# Fitting a minibinder to the chaperone modulator CbpM

A phenylalanine in a short loop, flanked by acidic residues, is the landmark of this site on CbpM, a chaperone modulator from Noviherbaspirillum. Beyond the loop runs a long helix studded with leucines and arginines. The binder was an 87-residue miniprotein.

Target sequence: MDGMTLEAVWLNEGQTCSFLTLIEASGLTGEEVQWLMESGALMPLPLPAPEAEPQPQESLSFPAAALPVARLARRLRDDFELDRAGLALALRLMQRIDTLEQEVARLRARLPVRHGPA

Starting binder: SRRKKEKLVEFLFSRLESLQESAEELSDEEDRELLEAIFLRIRAGLLEYAKGSDKEALEIFDDFFEDDETSSLDTEELKELYEKIKE

Co-folded model of the target and the binder:
Amino acid sequence: MDGMTLEAVWLNEGQTCSFLTLIEASGLTGEEVQWLMESGALMPLPLPAPEAEPQPQESLSFPAAALPVARLARRLRDDFELDRAGLALALRLMQRIDTLEQEVARLRARLPVRHGPA
Amino acid sequence: SRRKKEKLVEFLFSRLESLQESAEELSDEEDRELLEAIFLRIRAGLLEYAKGSDKEALEIFDDFFEDDETSSLDTEELKELYEKIKE
């Protein structure tokens, strides 16, 4: 029973995935993941400090939520042949929609329907 | 190409329709109004993107994505913006 798989974004309790896992699970290249980091669509952990030297890509960690974003980027790139602007736009929209889906689901689960008679 | 952008817009609208159906079942009118404003802005940006106006679409979405949660949107302003873009 794998209720804690990457597809089930339950709680972000420090779950992370490595740079290599992100590539393998998404099908993106390392260069594409780096582009998404530079565009702000992916955020590594810990966030880069001004003093920090660039780390080898293989040592980077990402929150588990980065995996759905990376997989979506791969599908969008392949299905639609998007340029970088279109890809960034689509990814930011999908992240927002995912957040809204979670919020609506929470609202429906926490509050019963207020006495709509029918 | 233009055809590829239209397919992307259809994909995103399909995802959005499921969310809109869930939001319509919420009883709180303020929640529904907030979500409707968000949907209008997304649709406006997608229409500009489908027209090939990448910069205008990004500008619409950038204003929307300024770290705001969904609670700070002004539904009336978004409806005005949507009507202007639809022209």

None of these binders was made or assayed, so every structure and binding effect below is a computed prediction.

At the start, the binder's N-terminal residues lay against the target's loop at F80, E81 and L82. Binder helices 2 and 3 covered the target's G86 to R96, while helix 1 and the start of helix 2 followed the target helix out to R108. Each variant was built on the best design so far, the incumbent, and compared with it. All replacements were in the binder.

## The two ends of the target's long helix

L26K was a predicted loss for binding. The binder's L26, in the loop after helix 1, had rested against target L107 and R108. A lysine there would bring positive charge near the arginine, which may be unhelpful. However, the variant could not be placed reliably on the target, so the cause stayed uncertain. Leucine was retained.

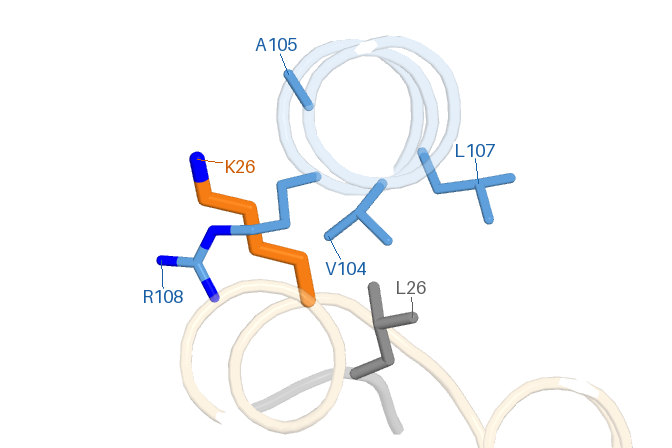
L26K, laid onto the earlier design's pose near target V104, L107 and R108, with the old side chain gray, the new one orange and target residues blue. These views use one predicted model apiece and draw its polar contacts as dashes; the text goes by what most predictions agree on, which may be fewer bonds.

Y49F likely favored complex formation, and it became the incumbent. On binder helix 2, the tyrosine had lain against target G86 and L89, and phenylalanine kept those partners. Glycine leaves room for a ring, but neither target side chain can hydrogen-bond to a hydroxyl, so removing that group plausibly suited the patch. Elsewhere, binder K7 loosened its contact with target F80.

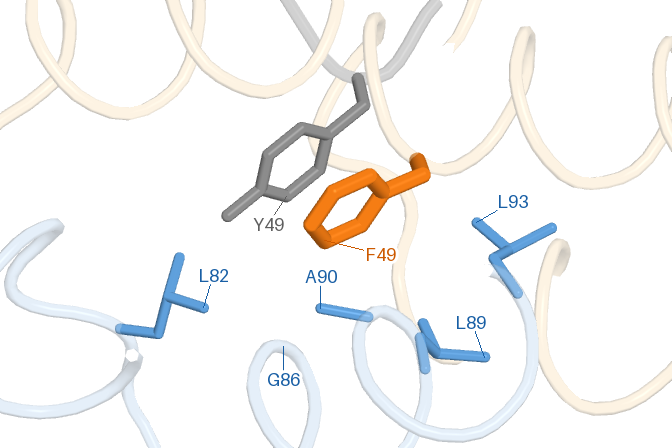
Y49F beside target G86, L89, A90 and L93.

For L26H+D31P, modelled binding was far weaker than the incumbent's, and the pair was dropped. Binder L26 had met target L107 and R108, while D31 on helix 2 had only grazed L107. No trustworthy complex emerged. Histidine is more polar than leucine, and proline can disrupt a helix, but the blame could not be divided between them.

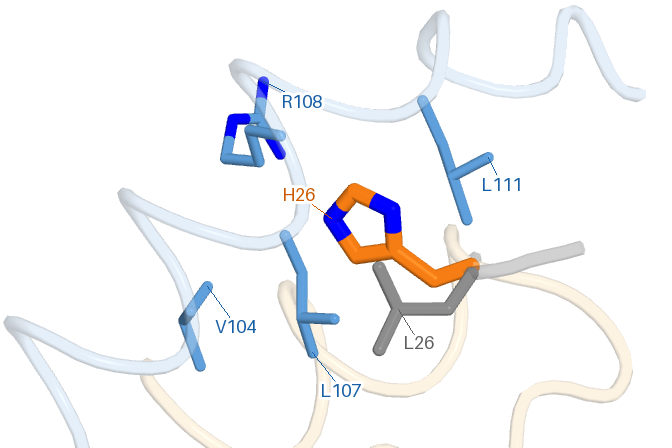
L26H near target V104, L107 and R108.

D67E was computed to be binding-neutral and was not kept. Neither acid made lasting contact with the target from this loop after binder helix 3, so an extra methylene probably mattered little. A hydrogen bond appeared between binder S22 and target R108, without a clear benefit.

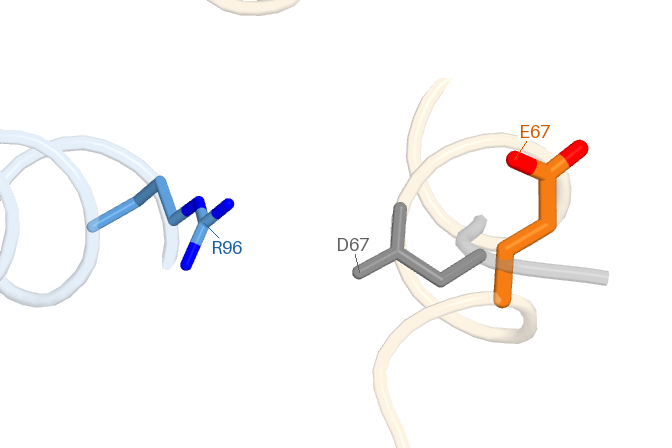
D67E with target R96.

## The face around target L89 and R92

G45V likely promoted complex formation and joined Y49F in the incumbent. The glycine on binder helix 2 had made no steady contact, whereas valine reached target L89 and L93. Binder F61 also gained contact with target R92. The simplest reading was that a small hydrophobic side chain filled vacant space against the leucines, sheltering their nonpolar surface from water.

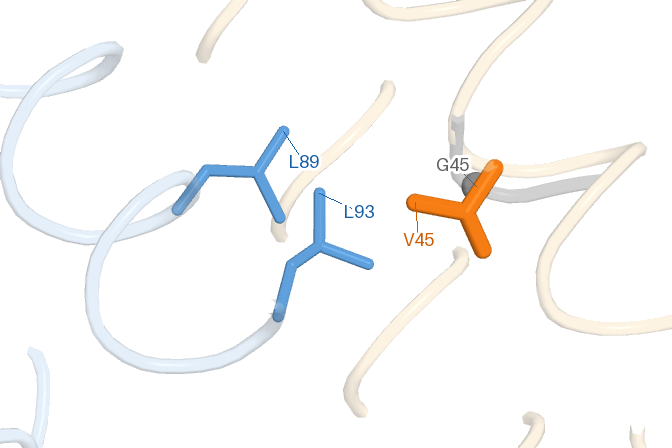
G45V facing target L89 and L93.

With S1I+F61Q, predicted binding was weaker than the incumbent's, so neither replacement survived. Binder S1 had brushed target F80 and E81, and isoleucine made no lasting contact. On helix 3, F61 had spanned target L89, R92, L93 and R96, but glutamine kept only R92 and L93. Binder V45 also lost target L89. Trading a broad ring for a polar amide beside leucines was the likelier cause, although it was not tested alone.

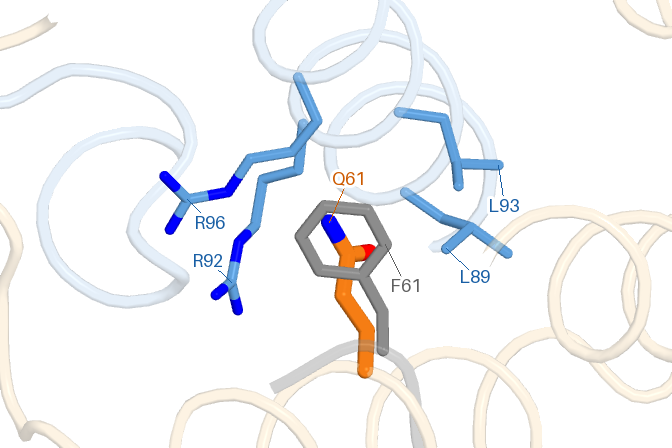
F61Q among target L89, R92, L93 and R96.

L26K+L58F came out binding-neutral in the prediction, and the incumbent stood. Binder K26 lay against target V104 and R108, giving up L107 and bringing like charges close. On helix 3, L58 had touched target L89, while phenylalanine also reached S39, A88 and R92. Since L26K alone had been unfavorable in an earlier background, the ring may have offset a cost. Alternatively, the intervening replacements may have made lysine easier to tolerate.

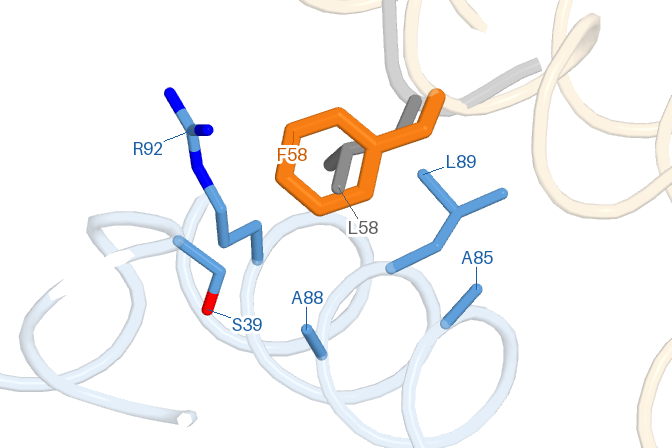
L58F near target S39, A88, L89 and R92.

L26M+F65E likely left complex formation unaffected and was set aside. Methionine, flexible and nonpolar, preserved the leucine's contacts with target L107 and R108. On binder helix 3, F65 had leaned on target R96, and glutamate instead formed a salt bridge with R92. An arginine offers both a surface for rings and a charge for acids, so one interaction may have substituted for the other.

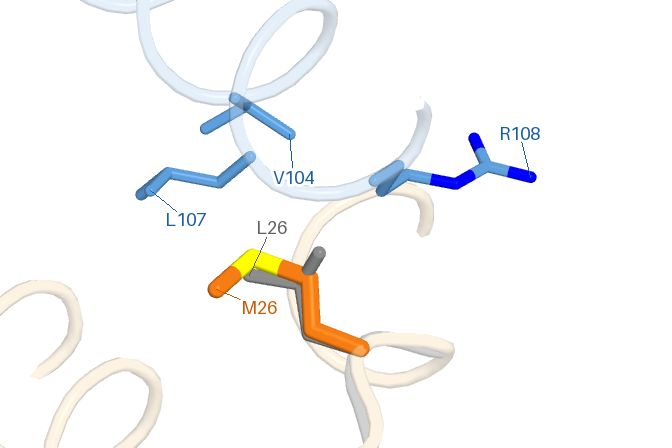
L26M beside target V104, L107 and R108.

The E25R+L58M variant had computed binding on par with the incumbent's and was not adopted. On binder helix 1, E25 had formed a salt bridge with target R108. Arginine stayed in contact but could not pair with that charge. M58 kept target L89 and added A88 and R92. Either the effects cancelled or both were small, and the pair could not distinguish these possibilities.

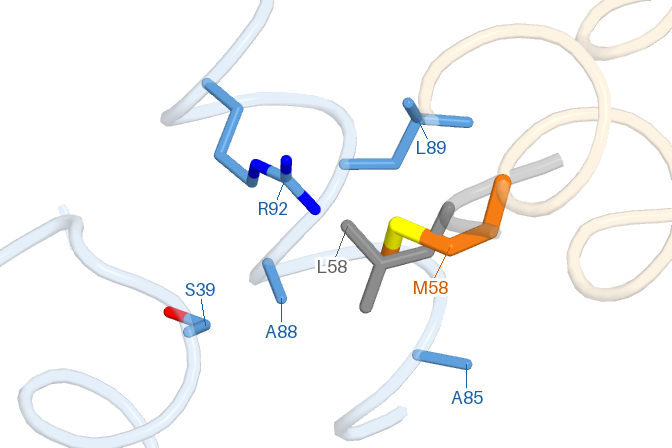
L58M near target A88, L89 and R92.

## The target's F80 loop and nearby helical turns

K7N+K55E was a predicted gain for binding, and both replacements entered the incumbent. Before and after, position 7 on binder helix 1 only skimmed target F80, and position 55 on helix 3 only skimmed A85.

The visible change was at the binder's N-terminus. K4 gave up target F80 and its salt bridge with E81, while R2 settled against target D79 and hydrogen-bonded to the backbone of R77 and F80. Arginine is well suited to donating hydrogen bonds in such acidic surroundings. This rearrangement may explain the gain, as may the binder's reduced positive charge, but neither replacement could be credited separately.

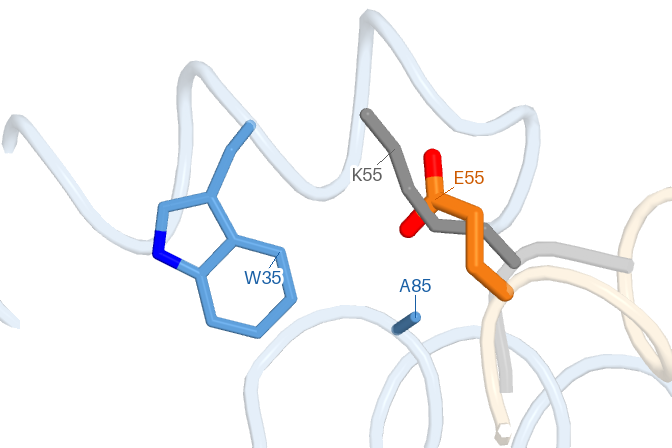
K55E near target W35 and A85.

K5I likely disfavored complex formation and was discarded. Lysine and isoleucine both touched target L82 from the start of binder helix 1, so the more hydrophobic residue won no new partner. Binder R2 lost its backbone hydrogen bonds and its contact with target D79, while K4 returned to F80 and E81. The cost may have come from that shift.

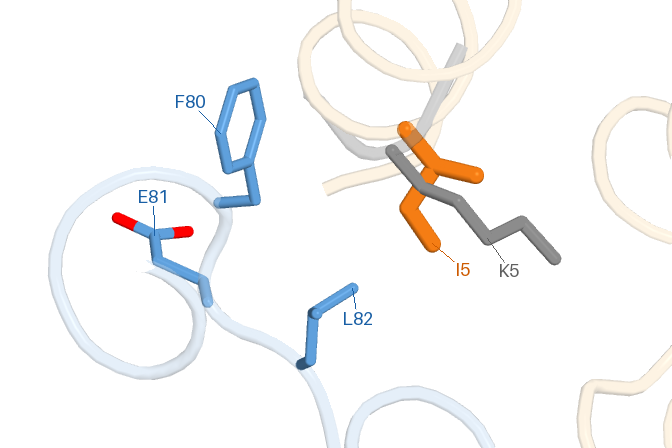
K5I beside target F80, E81 and L82.

For A57V, expected binding was weaker than the incumbent's, and alanine stayed. Valine on binder helix 3 turned a marginal contact with target L89 into a firmer one, which did not explain a loss. However, binder R2 again let go of the target loop as K4 moved back. The branched side chain may have nudged the pose or suited the helix less well than alanine.

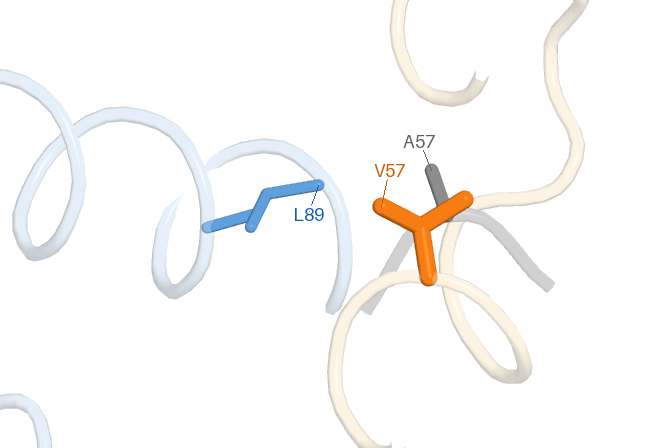
A57V next to target L89.

## The target helix from L93 onward, and its adjoining loop

L12N was binding-neutral as modelled and was not carried forward. On binder helix 1, leucine had touched target L93 and M94, whereas asparagine touched I97. Binder L8 picked up target M94, and F49 lost L93. A polar residue might have seemed costly here, but the contacts were redistributed, suggesting that this leucine was not essential.

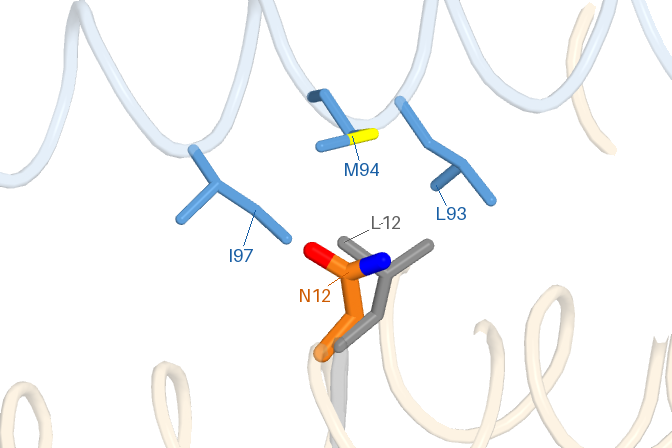
L12N near target L93, M94 and I97.

L46F+F65G likely worked against complex formation and was rejected. On binder helix 2, L46 had only grazed target L93, while phenylalanine engaged L93 and I97. G65 gave up the contact with target R96 and, unlike the earlier glutamate, offered nothing in exchange. Glycine also tends to destabilize helices. That could account for the loss, though crowding by F46 could not be excluded.

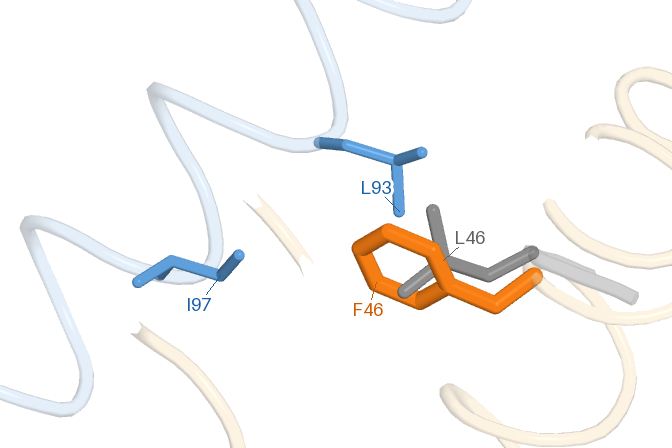
L46F facing target L93 and I97.

The N7M variant was predicted to bind more weakly than the incumbent, so asparagine remained. Its faint contact with target F80 disappeared with methionine. Binder R2 lost target D79 and the backbone hydrogen bonds, and K4 returned to F80. Both long side chains seen at position 7, lysine and methionine, went with that K4 arrangement, hinting at an indirect influence on the N-terminus.

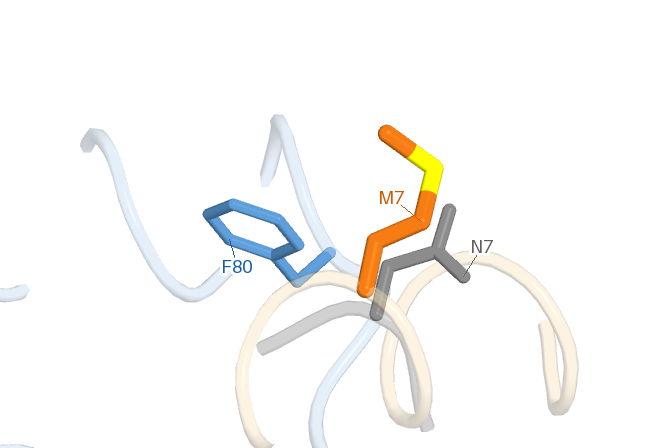
N7M near target F80.

L35F was predicted to be neutral for binding and was not kept. On binder helix 2, leucine had touched target V104, and the ring also reached L100, E103 and L107. The wider footprint brought no evident advantage, and the contacts did not show why.

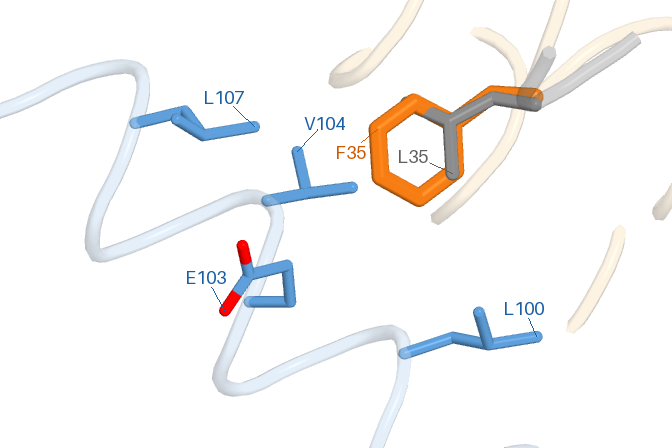
L35F against target L100, E103, V104 and L107.

## The whole interface

The best design carried K7N+G45V+Y49F+K55E. Its predicted binding was far better than the starting binder's, and its interface was modelled with confidence.

Final binder: SRRKKENLVEFLFSRLESLQESAEELSDEEDRELLEAIFLRIRAVLLEFAKGSDEEALEIFDDFFEDDETSSLDTEELKELYEKIKE

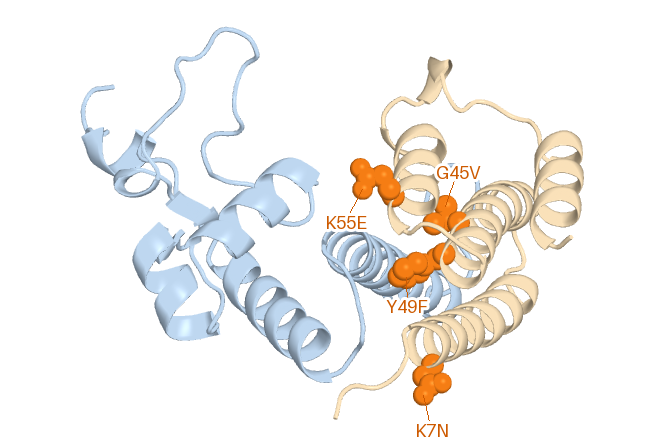
The final complex, with the target pale blue, the binder pale orange and side chains that differ from the start shown as orange spheres.

The predictions favored a nonpolar cover for target G86, L89 and L93. The clearest evidence was for valine at binder position 45 and a ring without a hydroxyl at 49, with less direct support for phenylalanine at 61. Farther along, binder L19, L35, I38 and I42 covered the target's I97, L100 and V104, though of these only position 35 was varied. Leucine, or possibly methionine, suited binder position 26 beside target L107.

At the target's F80 loop, the predictions favored keeping binder R2 hydrogen-bonded to the backbone, since every variant that lost this arrangement fared worse. Along the target helix, binder R15, E25 and D62 paired with E101, R108 and R92, respectively, although none of these salt bridges was shown to be essential. Binder position 65 appeared to accept either a ring or an acid near the target's arginines.

The predictions argued against isoleucine at binder position 5, methionine at 7 and valine at 57. Lysine at 26 was risky, as were the combinations containing histidine at 26, proline at 31, glutamine at 61 or glycine at 65. Larger side chains at 35, 46 and 58 reached more of the target, yet none of those variants improved predicted binding.